User: A glycine, its backbone unshielded by any side chain, sits in the binding site of my target, a PH domain-containing protein from Hyphomicrobiales.

The target sequence is MDSISRYHLSAHEAGLWNVIDTTTGGPAEVEVDGKFMLLYKLPREEAEGWSRTLNAGLGAHRPSRAKP

The starting nanobody is EVQLAESGGGLVEPGGSLRLSCAASGRFSSIWLAGWGRQAPGKQRELVATIDSDGRTSYVDSVKGRFTISRDNAKNTVYLQMNSLKPEDTAVYYCNANYDTPDGTARNSWGQGTQVTVSS

How do they meet?

Reply: That glycine is target G25, contacted by the binder's CDR3 and framework. CDR1 and CDR2 cover nearby strand residues, including target H12 and I20. Numbering runs sequentially along each chain, without an antibody scheme. Every structure and binding effect here is computed, not measured. The best design so far is the parent of each variant.

User: What does D52G+D54Y+S58D+N98D do?

Reply: In CDR2, D52 hydrogen-bonds to the backbone of target A11, D54 grazes A11, and S58 bonds to target H8. In CDR3, N98 bonds to the target's G25 backbone. The variant ranks worse, with no reliable docking. Aspartate cannot donate a hydrogen bond as asparagine does, but any of these mutations could be responsible.

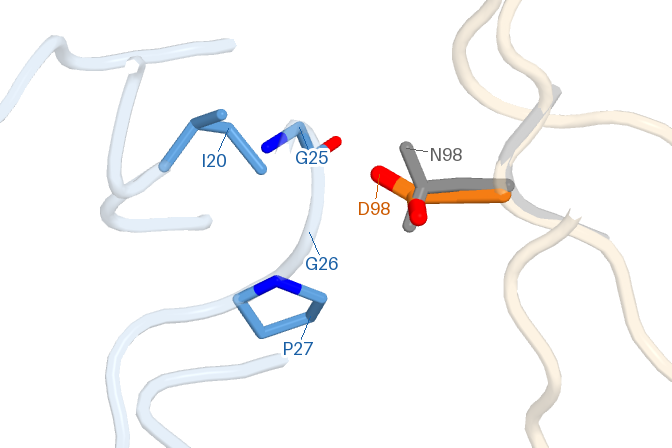
Binder N98D near target I20, G25, G26 and P27, with the old side chain gray, the new orange and the target blue. Only one of the repeated predictions is pictured each time, with dashes for its possible hydrogen bonds; the description keeps to bonds found in a majority of the models.

User: And L33W+D100Y?

Reply: L33 in CDR1 rests on target S10 and I20, while D100 in CDR3 hydrogen-bonds to target Y40. The calculation disfavors the pair and finds no convincing placement. The large rings may crowd positions that fit smaller residues.

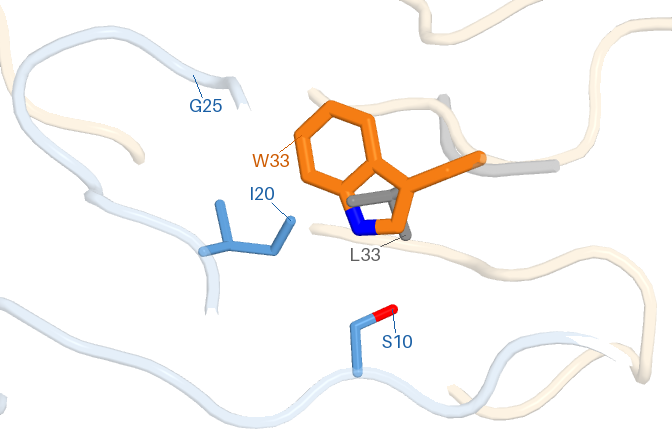
Binder L33W beside target S10, I20 and G25.

User: What about G104D+N108H, both in CDR3?

Reply: G104 has no lasting contact; N108 bonds to the target's G25 backbone and lies against G26. The modelled interface improves, and this becomes the parent. D104 forms a salt bridge with target K41, while H108 covers target G25 and G26 and bonds to the T24 backbone. Binder T50, N96 and D100 gain hydrogen bonds to target H8, G25 and H12 respectively, though L47 loses its backbone bond to target T22. Either mutation could account for the gain.

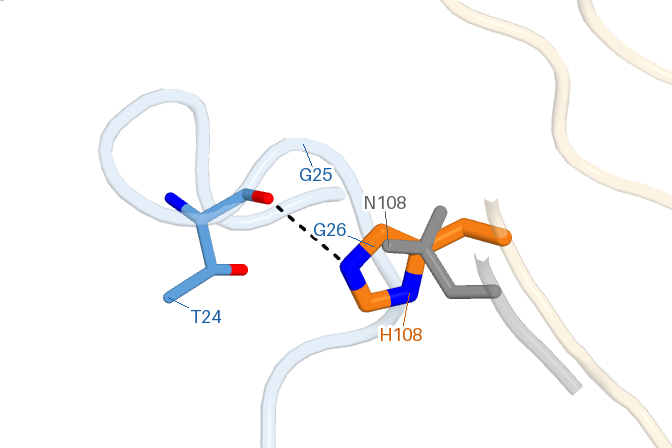
Binder N108H with target T24, G25 and G26.

User: How does W32Y+D52L+S53D+D54G fare?

Reply: W32 in CDR1 spans target H12, N18, I20, P27 and Y40. D52 and S53 bond to the target backbone at A11 and H12, and D54 leans on A11. This variant ranks far worse and has no trustworthy pose. Leucine cannot keep D52's side-chain hydrogen bond, which is one possible cause among several.

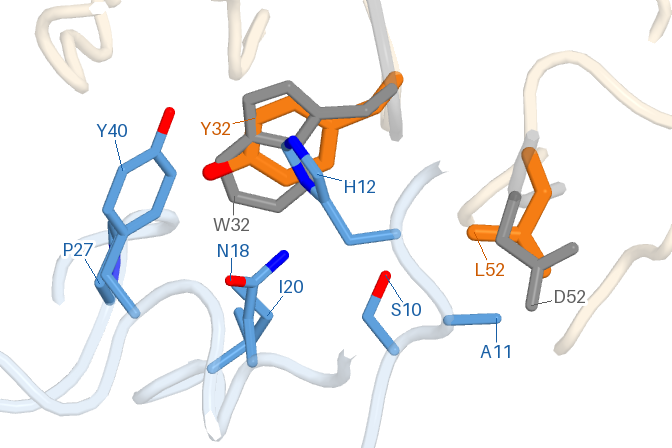
Binder W32Y+D52L amid target S10, A11, H12, N18, I20, P27 and Y40.

User: What if S53G alone removes the serine that bonds to target H12?

Reply: That is predicted to be harmless, with no gain, so the parent stays. G53 makes a backbone-to-backbone bond with target A11, which may compensate. Binder D61 and K64 also reach target S3 and M1.

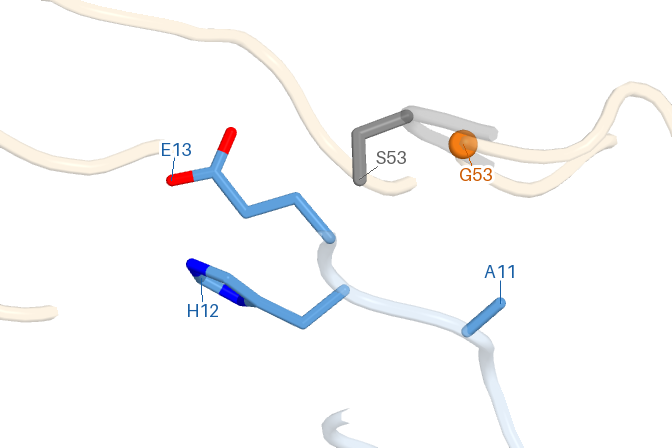
Binder S53G beside target A11, H12 and E13.

User: And R56S+A106I?

Reply: R56 in CDR2 lies against target W17, and A106 in CDR3 against target Y40. The modelled interface deteriorates. I106 adds target P27 and binder L47 regains its bond to target T22, but S56 makes no stable contact and D104's salt bridge disappears. Losing a long, cationic side chain from the tryptophan's surface plausibly contributes.

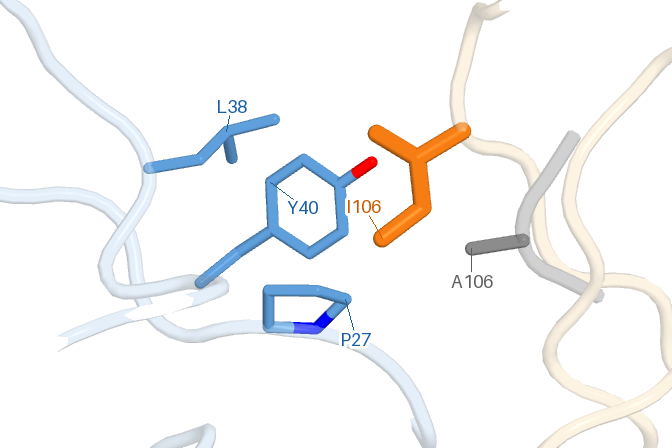
Binder A106I near target P27, L38 and Y40.

User: What happens with S53K+N96Q+N98A+D104G?

Reply: S53 bonds to the target's H12 backbone, N96 and N98 to its G25 backbone, and D104 pairs with its K41. The combination is strongly disfavored by the calculation, which cannot place it with confidence. Disturbing both asparagines at the glycine may be costly, though they are not changed in isolation.

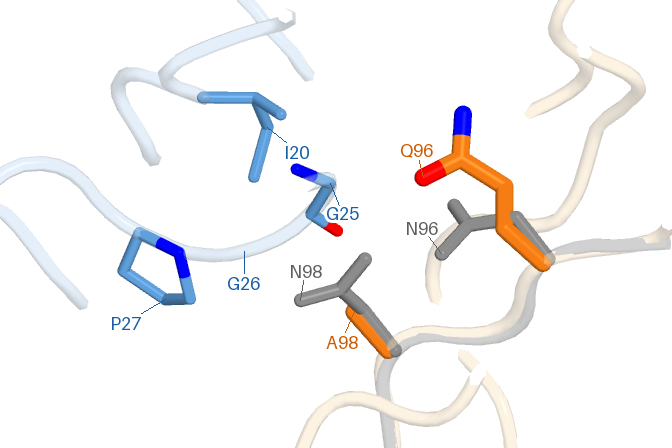
Binder N98A+N96Q near target I20, G25, G26 and P27.

User: D104N neutralizes the partner of target K41. Does that matter?

Reply: The ranking hardly moves, and the parent is kept. N104 has no persistent contact, so the salt bridge seems dispensable. That hints, without proof, that H108 contributed more to the earlier gain.

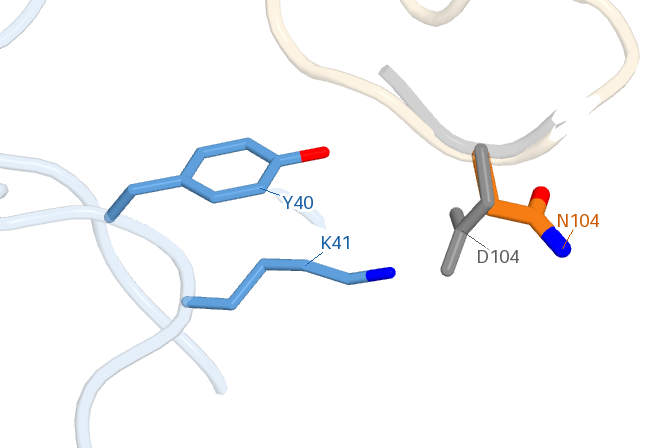
Binder D104N near target Y40 and K41.

User: How about T50V+S53G in CDR2?

Reply: T50 hydrogen-bonds to target H8, and S53 to the target's H12 backbone. The pair is predicted to be harmless but is not carried forward. V50 nestles against H8, while G53 has no consistent contact this time. Valine resembles threonine in shape, so packing may stand in for the bond.

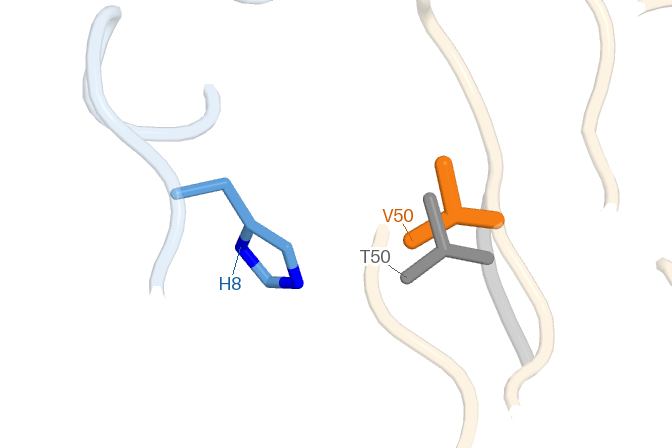
Binder T50V beside target H8.

User: And L33M+R56L+S58R+N96Q?

Reply: On the target, L33 touches S10 and I20, R56 covers W17, S58 brushes H8, and N96 bonds to G25. The variant ranks worse. M33 and Q96 keep those partners, and R58 lies on target H8 and bonds to the L9 backbone. However, L56 leaves W17, and binder T50 loses its bond to H8. Losing R56 again is suggestive, though not conclusive.

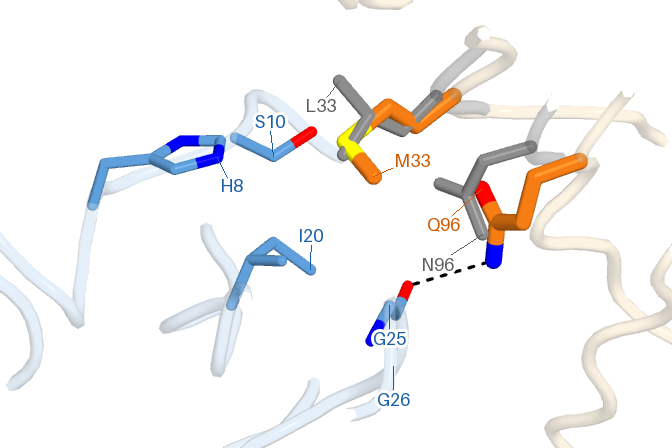
Binder L33M+N96Q with target H8, S10, I20, G25 and G26.

User: D100 hydrogen-bonds to target H12 and Y40. What does D100Q do?

Reply: It is predicted to be harmful, leaving no dependable pose. Glutamine is longer and uncharged, so the histidine and tyrosine probably prefer a short carboxylate. That also fits the earlier variant containing D100Y.

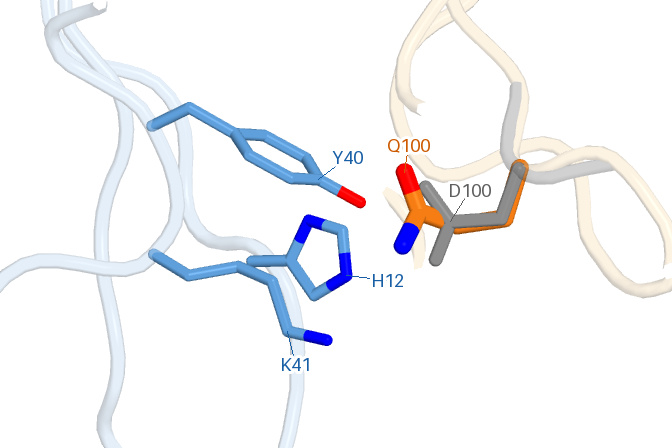
Binder D100Q near target H12, Y40 and K41.

User: What about H108F?

Reply: H108 bonds to the target's T24 backbone and sits over G25 and G26. With phenylalanine the modelled interface improves, giving a new parent. F108 gives up that bond but keeps the glycines, reaches target A66, K67 and P68, and makes a backbone bond with K67. Binder residues 57 to 59 also engage target M1 and D2. A nonpolar ring probably suits the flat glycine surface while accommodating the target's tail.

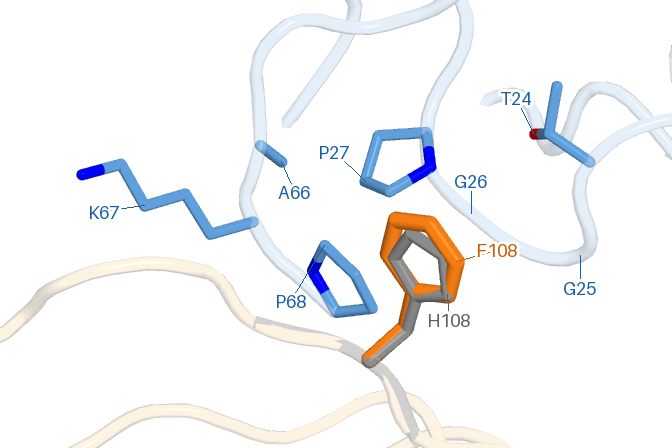
Binder H108F with target T24, G25, G26, P27, A66, K67 and P68.

User: And G55D+A106P?

Reply: G55 in CDR2 has no regular partner, and A106 touches target Y40. The calculation favors this variant, which becomes the parent. P106 contacts target L38 as well as Y40, D55 stays unengaged, and D104's salt bridge is lost. Proline may add nonpolar contact and stiffen CDR3, but its effect is not separated from that of D55.

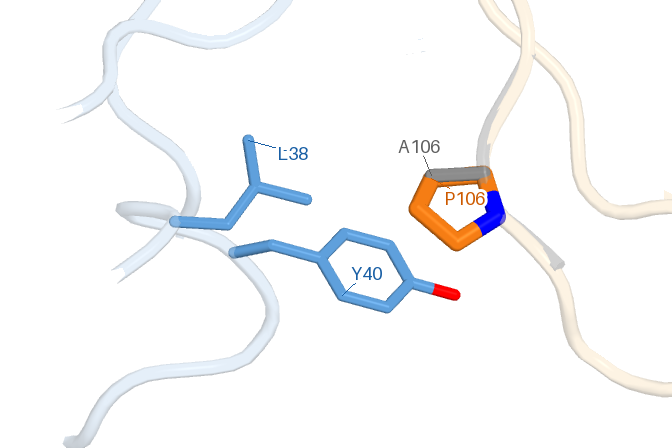
Binder A106P beside target L38 and Y40.

User: What comes of D52L+N98L+F108Y+S109T?

Reply: D52 and N98 bond to the target backbone at A11 and G25. F108 covers target G25, G26, A66 and K67, and S109 skims target P68. The result ranks far worse, without a credible docked structure. Leucines can make neither side-chain bond, a plausible cost, though the other mutations may contribute.

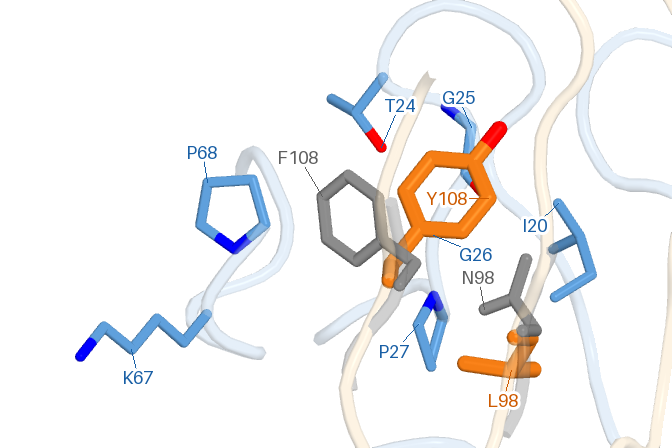
Binder F108Y+N98L near target I20, T24, G25, G26, P27, K67 and P68.

User: W32 spans target H12, N18, I20, P27 and Y40. What does W32F change?

Reply: It ranks about level, so the parent stands. F32 keeps H12, N18 and Y40 but lets go of I20 and P27, and D104's salt bridge returns. The smaller ring apparently covers enough of this patch.

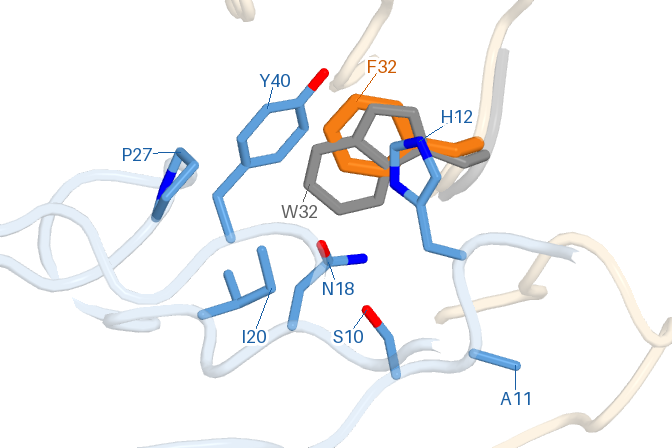
Binder W32F amid target S10, A11, H12, N18, I20, P27 and Y40.

User: And W32F+A34M+S53G+T57I?

Reply: W32 covers that same patch, and A34 in CDR1 has no stable contact. S53 only grazes target A11, H12 and E13, while T57 in CDR2 shares a backbone bond with target D2. This set is predicted to be helpful and becomes the parent.

F32 again holds H12, N18 and Y40, and G53 bonds to the A11 backbone. M34 stays unengaged, and I57 just brushes target M1 and D2. Binder S58 gains a bond to target H8 as T50 loses one, and F108 adds target T24, while L33 and K64 leave target S10 and M1. W32F and S53G were each neutral alone, and the contacts do not clearly explain the gain.

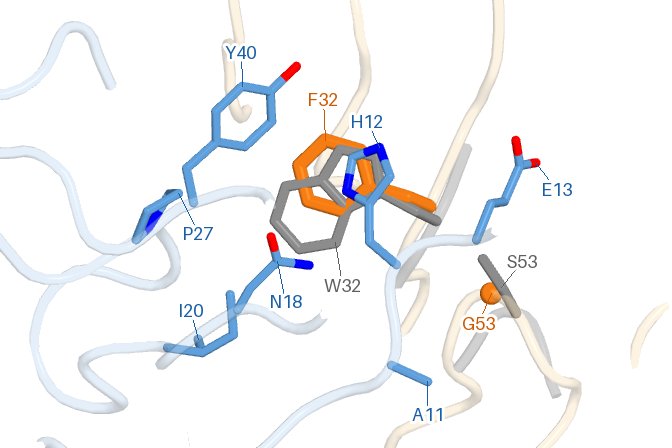
Binder W32F+S53G with target A11, H12, E13, N18, I20, P27 and Y40.

User: What does S58R do?

Reply: S58 bonds to target H8 and fits against D2 and I4. Arginine is disfavored by the calculation. It only rests on H8, and neighboring binder Y59 loses its contact with target M1 and its backbone bonds to D2 and I4. The bulk probably displaces the target's N-terminus.

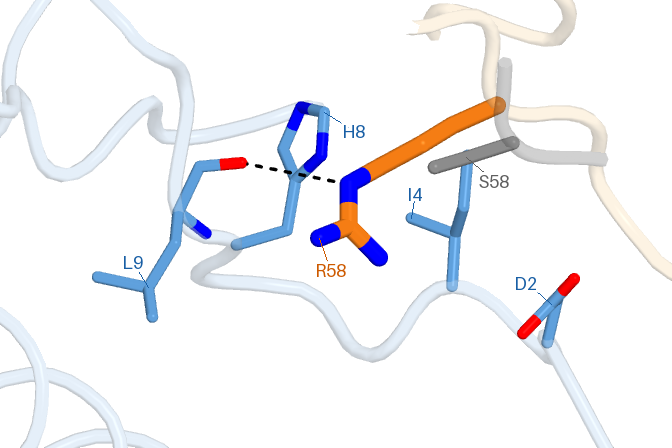
Binder S58R near target D2, I4, H8 and L9.

User: Which design comes out best overall?

Reply: The one carrying W32F+A34M+S53G+G55D+T57I+G104D+A106P+N108F ranks far better than the start, with a confidently predicted interface.

Its sequence is EVQLAESGGGLVEPGGSLRLSCAASGRFSSIFLMGWGRQAPGKQRELVATIDGDDRISYVDSVKGRFTISRDNAKNTVYLQMNSLKPEDTAVYYCNANYDTPDDTPRFSWGQGTQVTVSS

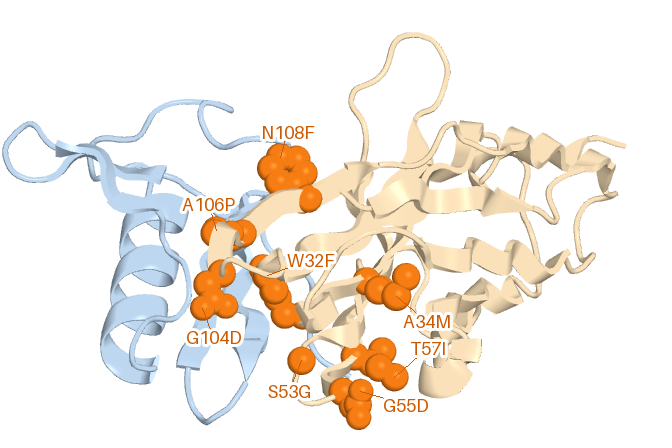
The final complex, with target pale blue, binder pale orange and side chains that differ from the start as orange spheres.

User: So what does this target want from a binder?

Reply: The predictions favor a nonpolar ring at binder 108 over target G25 and G26, a short carboxylate at 100 for target H12 and Y40, and a small serine at 58 beside target H8 and the N-terminus. Single mutations support those choices.

With less direct evidence, they favor keeping N96, N98 and D52 bonded to the target backbone, R56 on target W17, and proline at 106 against target Y40. Tryptophan or phenylalanine serves at 32, and the charge at 104 appears optional. They disfavor arginine at 58, glutamine at 100, and combinations that strip hydrogen-bonding side chains from 52 or 98.